Side-chain changes in a minibinder against a Curtobacterium protein

A tryptophan lying in a strand beside an aspartate is the most distinctive residue of this site, which combines aromatic and acidic strand residues with one face of a helix. The target is the Regulator of ribonuclease activity B domain-containing protein from Curtobacterium, or possibly one domain of it.

Target sequence: MWPFRKRPETVPSLPTNPVLQQIVQRGGDLSQPRDWVHFVYFPDGGSARAASARIAAAGWNVAVKPSGVEWYVAADQQNVLVDDARLGEAVRFFEGITAETSGAQWDGYEASI

Starting minibinder, 63 residues: QNIPANARQFVANIPIPEGEGERSEERAREREREREGVRVIRRSIEIEIDGRRYRVTVYIYLQ

Folding the sequences together gives this model.
Amino acid sequence: MWPFRKRPETVPSLPTNPVLQQIVQRGGDLSQPRDWVHFVYFPDGGSARAASARIAAAGWNVAVKPSGVEWYVAADQQNVLVDDARLGEAVRFFEGITAETSGAQWDGYEASI
Amino acid sequence: QNIPANARQFVANIPIPEGEGERSEERAREREREREGVRVIRRSIEIEIDGRRYRVTVYIYLQ
């Protein structure tokens, strides 16, 4: 008795992250690669530079810049697919950076539409 | 409006800080001042993810 067995494929048809939903709402195509950049702030240049080396080793282009009494790392990737899974992986990665660095704060990201 | 052919749209997801100060917005303004080009904000909404508030902004970078 199996006439109503649903298909075994259980792939989400829509993104769950509100930022990705905004991209789609503005006419973006999540199946196409895009550019994005994450910002992490640090209380001094030494900690920013040390973190930037780890971030670069993880596959990000990095720039280290002063900003008032703080420093930040701008970590970008170009021409990459950004879906719920990749966004979650990136957020966890940057949260790990901030968790091991006193005073560090992940301050969001920007993505091309 | 006439938008240049090389203009690009972006979405930003910026945390809204708890307590005093608007540090994330001040940081975003400083980053914008360091960029070449003009940013025009098209739309801004507030969202909540896992108890944290964010400002999601759609904007265009002109030239």

The binder's first strand pairs with the target's backbone at Tyr109, Ala111 and Ile113. Its helix presents arginines to the target's Glu70, Asp107 and Glu110, while its second and third strands lie against the target's helix. Each variant is made from the parent sequence, the best design up to that point, and compared with it. All structures and binding effects here are computational estimates that only experiments could confirm.

The change V11F, in the first strand, is inferior by the score. The binder's Val11 nestles among the target's Val19, Ile23, Ala111 and Ile113 and pairs with the Ala111 backbone. Phenylalanine loses that pairing and touches only the target's Glu110 and Ala111, and the binder shifts, suggesting that the ring is too large for the space.

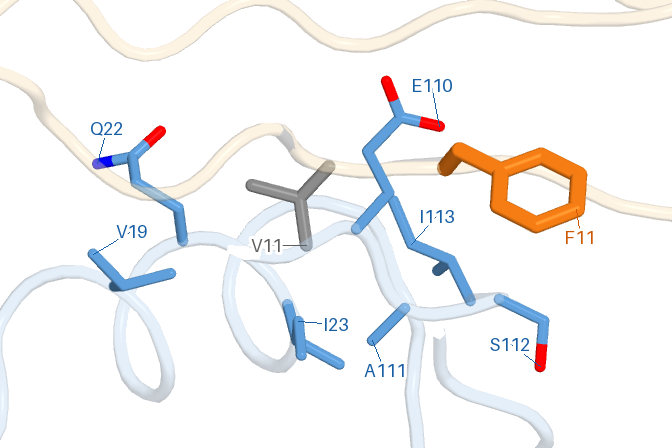
V11F, with the old side chain in gray, the new in orange and target residues, including Val19, Ile23 and Ala111, in blue. Dashes in these pictures mark polar contacts in a single prediction; the text goes by what most predictions agree on, which may be fewer bonds.

R8M leaves the score about level, and the parent sequence stays. The binder's loop residue Arg8 forms a salt bridge with the target's Asp35, whereas methionine finds no lasting partner. That bridge appears to contribute little.

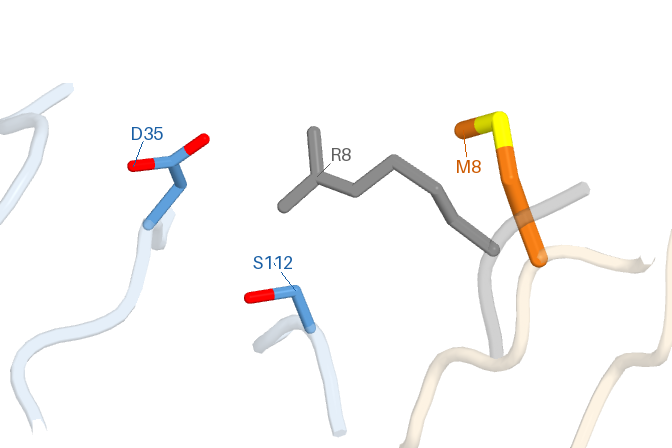
R8M beside the target's Asp35 and Ser112.

With R35A, in the binder's helix, the variant is inferior by the score. Alanine has neither the reach nor the charge to keep the arginine's salt bridge to the target's Glu110, so this ion pair probably matters more than the one in the loop.

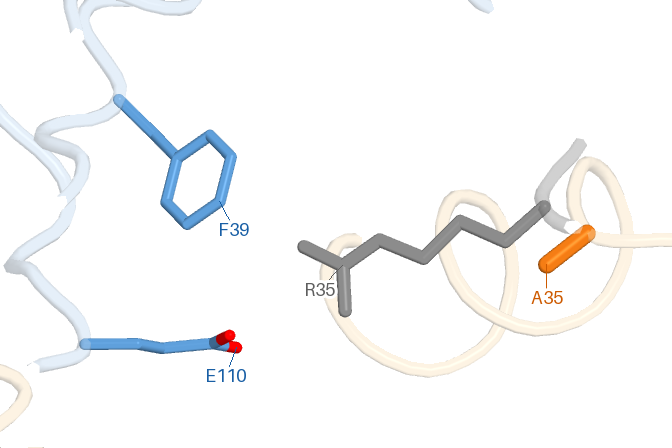
R35A with the target's Phe39 and Glu110.

Together, F10Y and V58M prove inferior by the score. In the first strand, tyrosine rests against the target's Ala111 and Ser112 as phenylalanine does; in the third, methionine retains valine's contact with the target's Arg26. Contacts with the target's Gln22 and Glu95 lapse elsewhere, but nothing singles out either change as the cause.

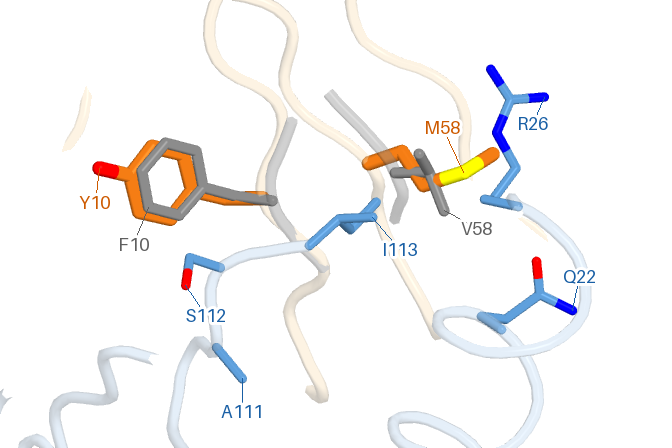
F10Y and V58M near the target's Arg26, Ala111 and Ser112.

F10R is superior by the score and is carried forward. Where phenylalanine leans on the target's Ala111 and Ser112, arginine forms a salt bridge with the neighbouring Glu110. A positive charge seems to suit this acidic stretch better than an aromatic ring. The binder's Gln9 also engages the target's Arg26 more fully.

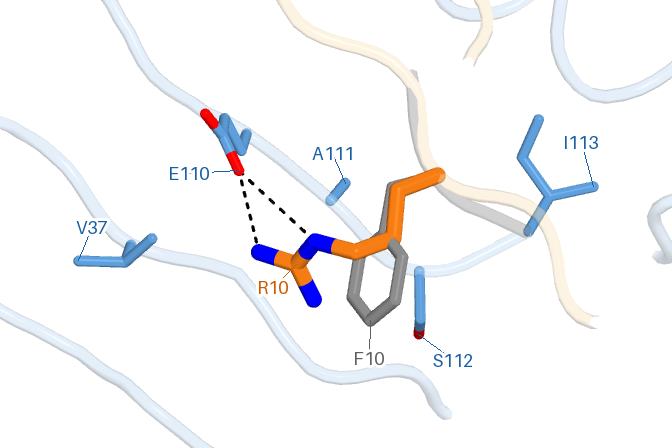
F10R with the target's Glu110, Ala111 and Ser112.

The score rates the pair N13L and I60Y inferior. Leucine keeps the first-strand asparagine's contacts with the target's Val19 and Tyr109 and adds Trp106. Tyrosine, in the third strand, hydrogen-bonds to the target's Arg26, which isoleucine only grazes. However, the binder's Gln9 loses part of its hold on that arginine, which may offset these gains.

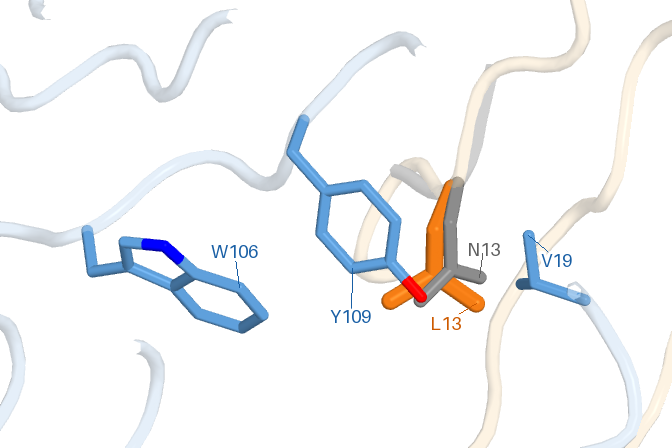
N13L among the target's Val19, Trp106 and Tyr109.

In the second strand, I45R is superior by the score and joins the parent sequence. Isoleucine simply lies against the target's Gln22, whereas arginine hydrogen-bonds to it, plausibly a better match for a polar amide. The binder's Val58 also comes into contact with that glutamine.

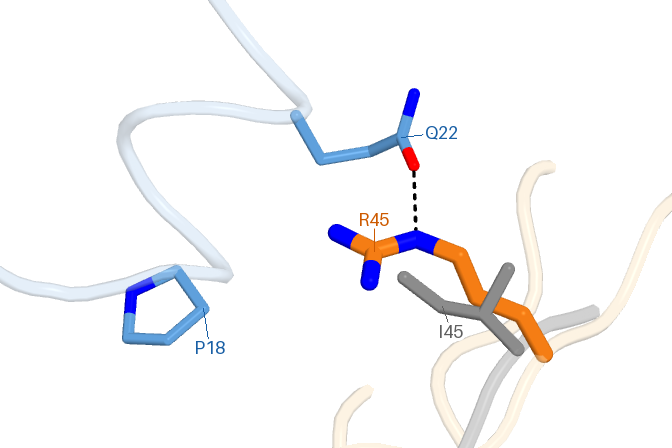
I45R beside the target's Pro18 and Gln22.

Made alone, N13L is inferior by the score. Both residues touch the target's Val19 and Tyr109 and pair with the Tyr109 backbone, so the local contacts do not explain the result. The binder's Gln9 again loses its hydrogen bond to the backbone of the target's Arg26, a possible indirect cost.

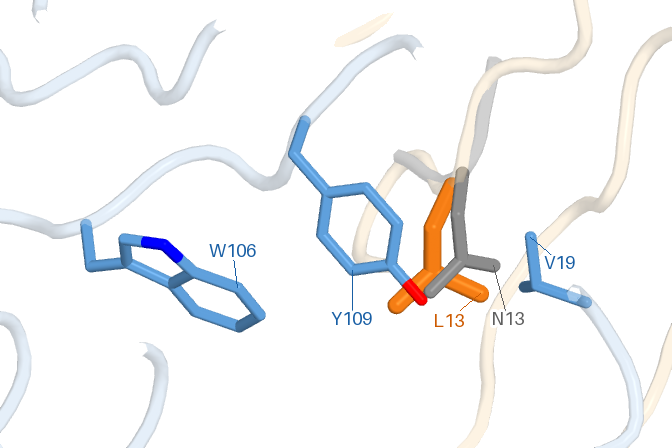
The single change N13L with the target's Val19, Trp106 and Tyr109.

Combining R35Q with V56F gives a variant that is inferior by the score. Glutamine gives up the helix's salt bridge to the target's Glu110. Phenylalanine, in the third strand, reaches the target's Val19 and Gln22, which valine scarcely meets, while the binder's Val11 and Ile47 lose contact with the target's Val19 and Pro18, respectively. Lost charge, crowding or both could be responsible.

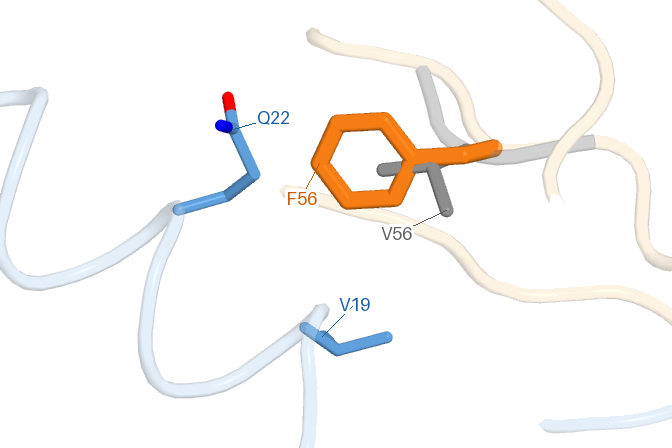
V56F next to the target's Val19 and Gln22.

Q9M is far inferior by the score. The binder's Gln9, in the first strand, hydrogen-bonds to both the side chain and the backbone of the target's Arg26. Methionine preserves the backbone pairing with the target's Ile113 but loses the arginine, and the binder shifts, rearranging the contacts of its helix. The glutamine amide probably helps set the orientation of the whole binder.

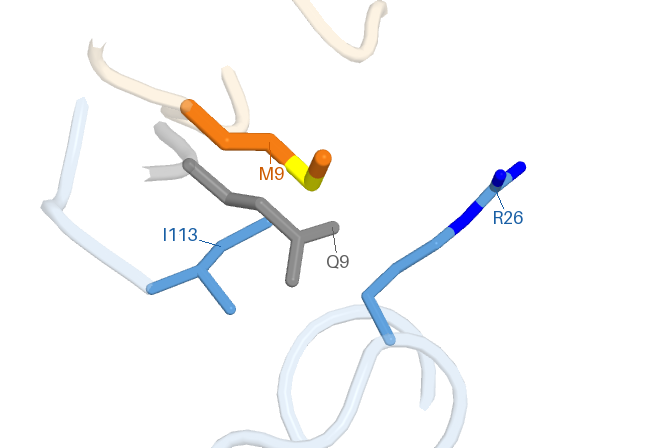
Q9M with the target's Arg26 and Ile113.

The helix changes R31V and E34W are jointly inferior by the score. The binder's Arg31 lies against the target's Phe39 and forms a salt bridge with its Asp107; valine does neither. Binder position 34 has no stable contact here as either glutamate or tryptophan. Losing the arginine is the likelier cause, although the two changes are not separated.

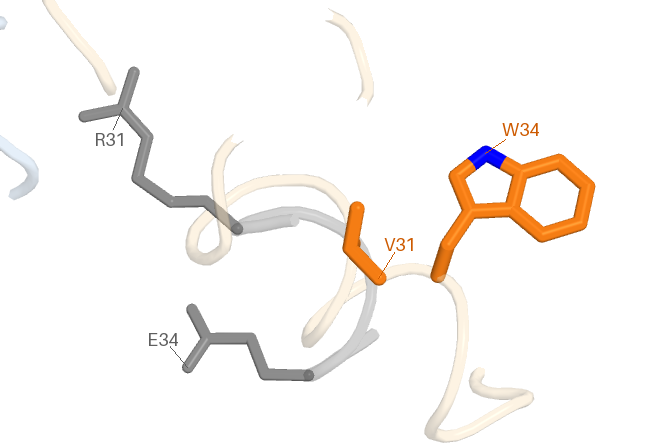
R31V and E34W, with the old binder laid onto the new pose and no target residue close enough to draw.

By the score, R27V is inferior to the parent sequence. From the binder's helix, Arg27 forms salt bridges with the target's Glu70 and Asp107, hydrogen-bonds to its Gln105 and rests on its Tyr41. Short, nonpolar valine keeps none of this. Since no other contacts change, these losses probably account for the result.

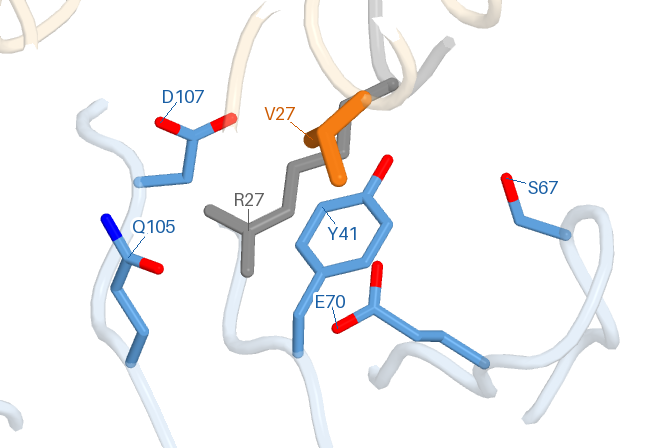
R27V amid the target's Tyr41, Glu70, Gln105 and Asp107.

The variant bearing G19R and E30D is superior by the score, and both changes are kept. Binder position 19, in a loop, has no persistent target contact before or after. In the helix, glutamate merely touches the target's Ser67, whereas the shorter aspartate hydrogen-bonds to the target's Tyr41 and Ser67 and sits against its Tyr72. These contacts offer an explanation, but a contribution from the loop arginine cannot be excluded.

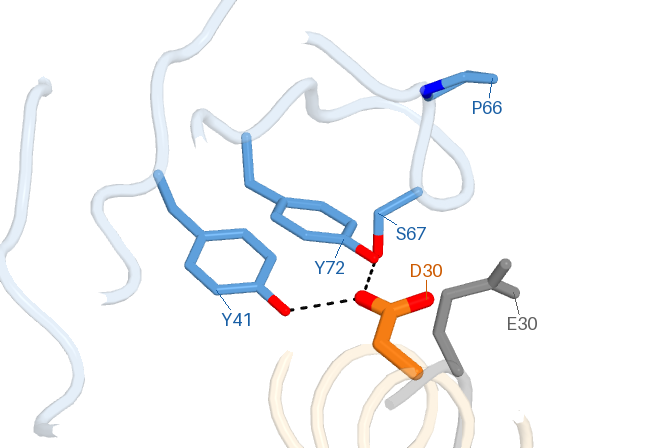
E30D with the target's Tyr41, Ser67 and Tyr72.

R52S is roughly equivalent by the score and is not adopted. In this parent sequence the binder's third-strand Arg52 only brushes the target's Gln105, so little seems to be lost when serine makes no regular contact.

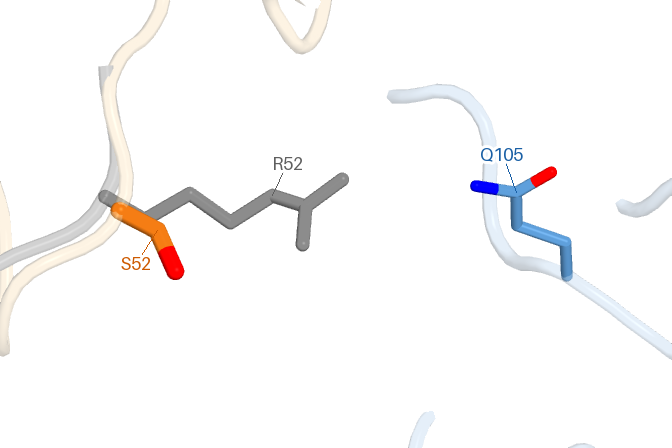
R52S near the target's Gln105.

With D30I the score is about the same, so aspartate remains. Isoleucine cannot make the aspartate's hydrogen bonds, yet it still fits against the target's Ser67 and Tyr72. Nonpolar contact can apparently stand in for hydrogen bonding at this helix position.

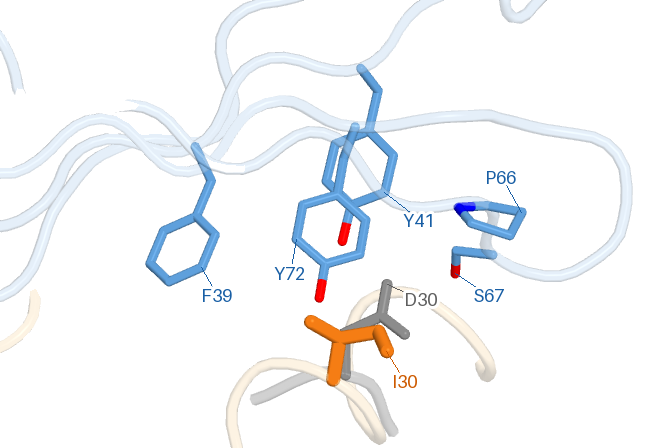
D30I beside the target's Tyr41, Ser67 and Tyr72.

Pairing R35A with I47V yields a variant inferior by the score. In the second strand, valine keeps isoleucine's contact with the target's Pro18, while alanine again removes the helix's salt bridge to the target's Glu110. R35A alone is inferior in the starting design, so it may suffice to explain this result, and the effect of I47V remains unknown.

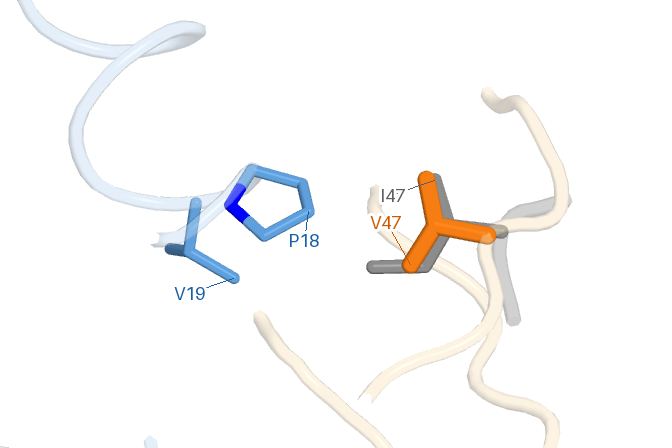
I47V next to the target's Pro18 and Val19.

In the binder's helix, D30Q is inferior by the score. Glutamine keeps a hydrogen bond to the target's Ser67 but loses contact with its Tyr41 and Tyr72. Aspartate and isoleucine both touch the latter residue, while the longer glutamate and glutamine do not, suggesting that a compact fit matters more here than charge.

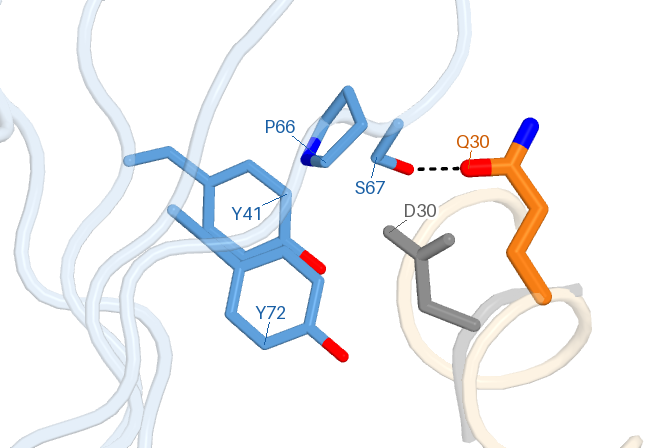
D30Q with the target's Tyr41, Ser67 and Tyr72.

The best design overall carries F10R, G19R, E30D and I45R. It is far superior to the starting minibinder by the score, and its interface is predicted with confidence.

Final sequence: QNIPANARQRVANIPIPEREGERSEERARDREREREGVRVIRRSREIEIDGRRYRVTVYIYLQ

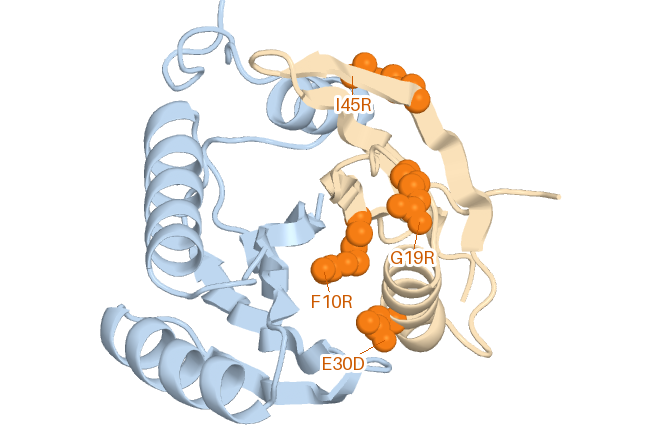
The whole final complex, with the target in pale blue, the binder in pale orange and the side chains that differ from the start as orange spheres.

Against this target, the predictions favor a binder strand that pairs with the target's backbone through binder positions 9, 11 and 13. They prefer a hydrogen-bonding glutamine at 9 for the target's Arg26, a positive arginine at 10 for its Glu110, a small nonpolar valine at 11 beside its Val19 and Ile23, and asparagine over leucine at 13. In the binder's helix they favor arginines at 27, 31 and 35, facing the target's Glu70, Asp107 and Glu110, and a compact side chain at 30 that fits against the target's Ser67 and Tyr72. At binder position 45, an arginine that hydrogen-bonds to the target's Gln22 is preferred to isoleucine, whereas the binder's arginines at 8 and 52 appear dispensable. The predictions argue against an aromatic ring at binder position 11, a nonpolar replacement at 9, a longer polar side chain at 30, and removing the positive charges that the helix presents to the target's acidic residues.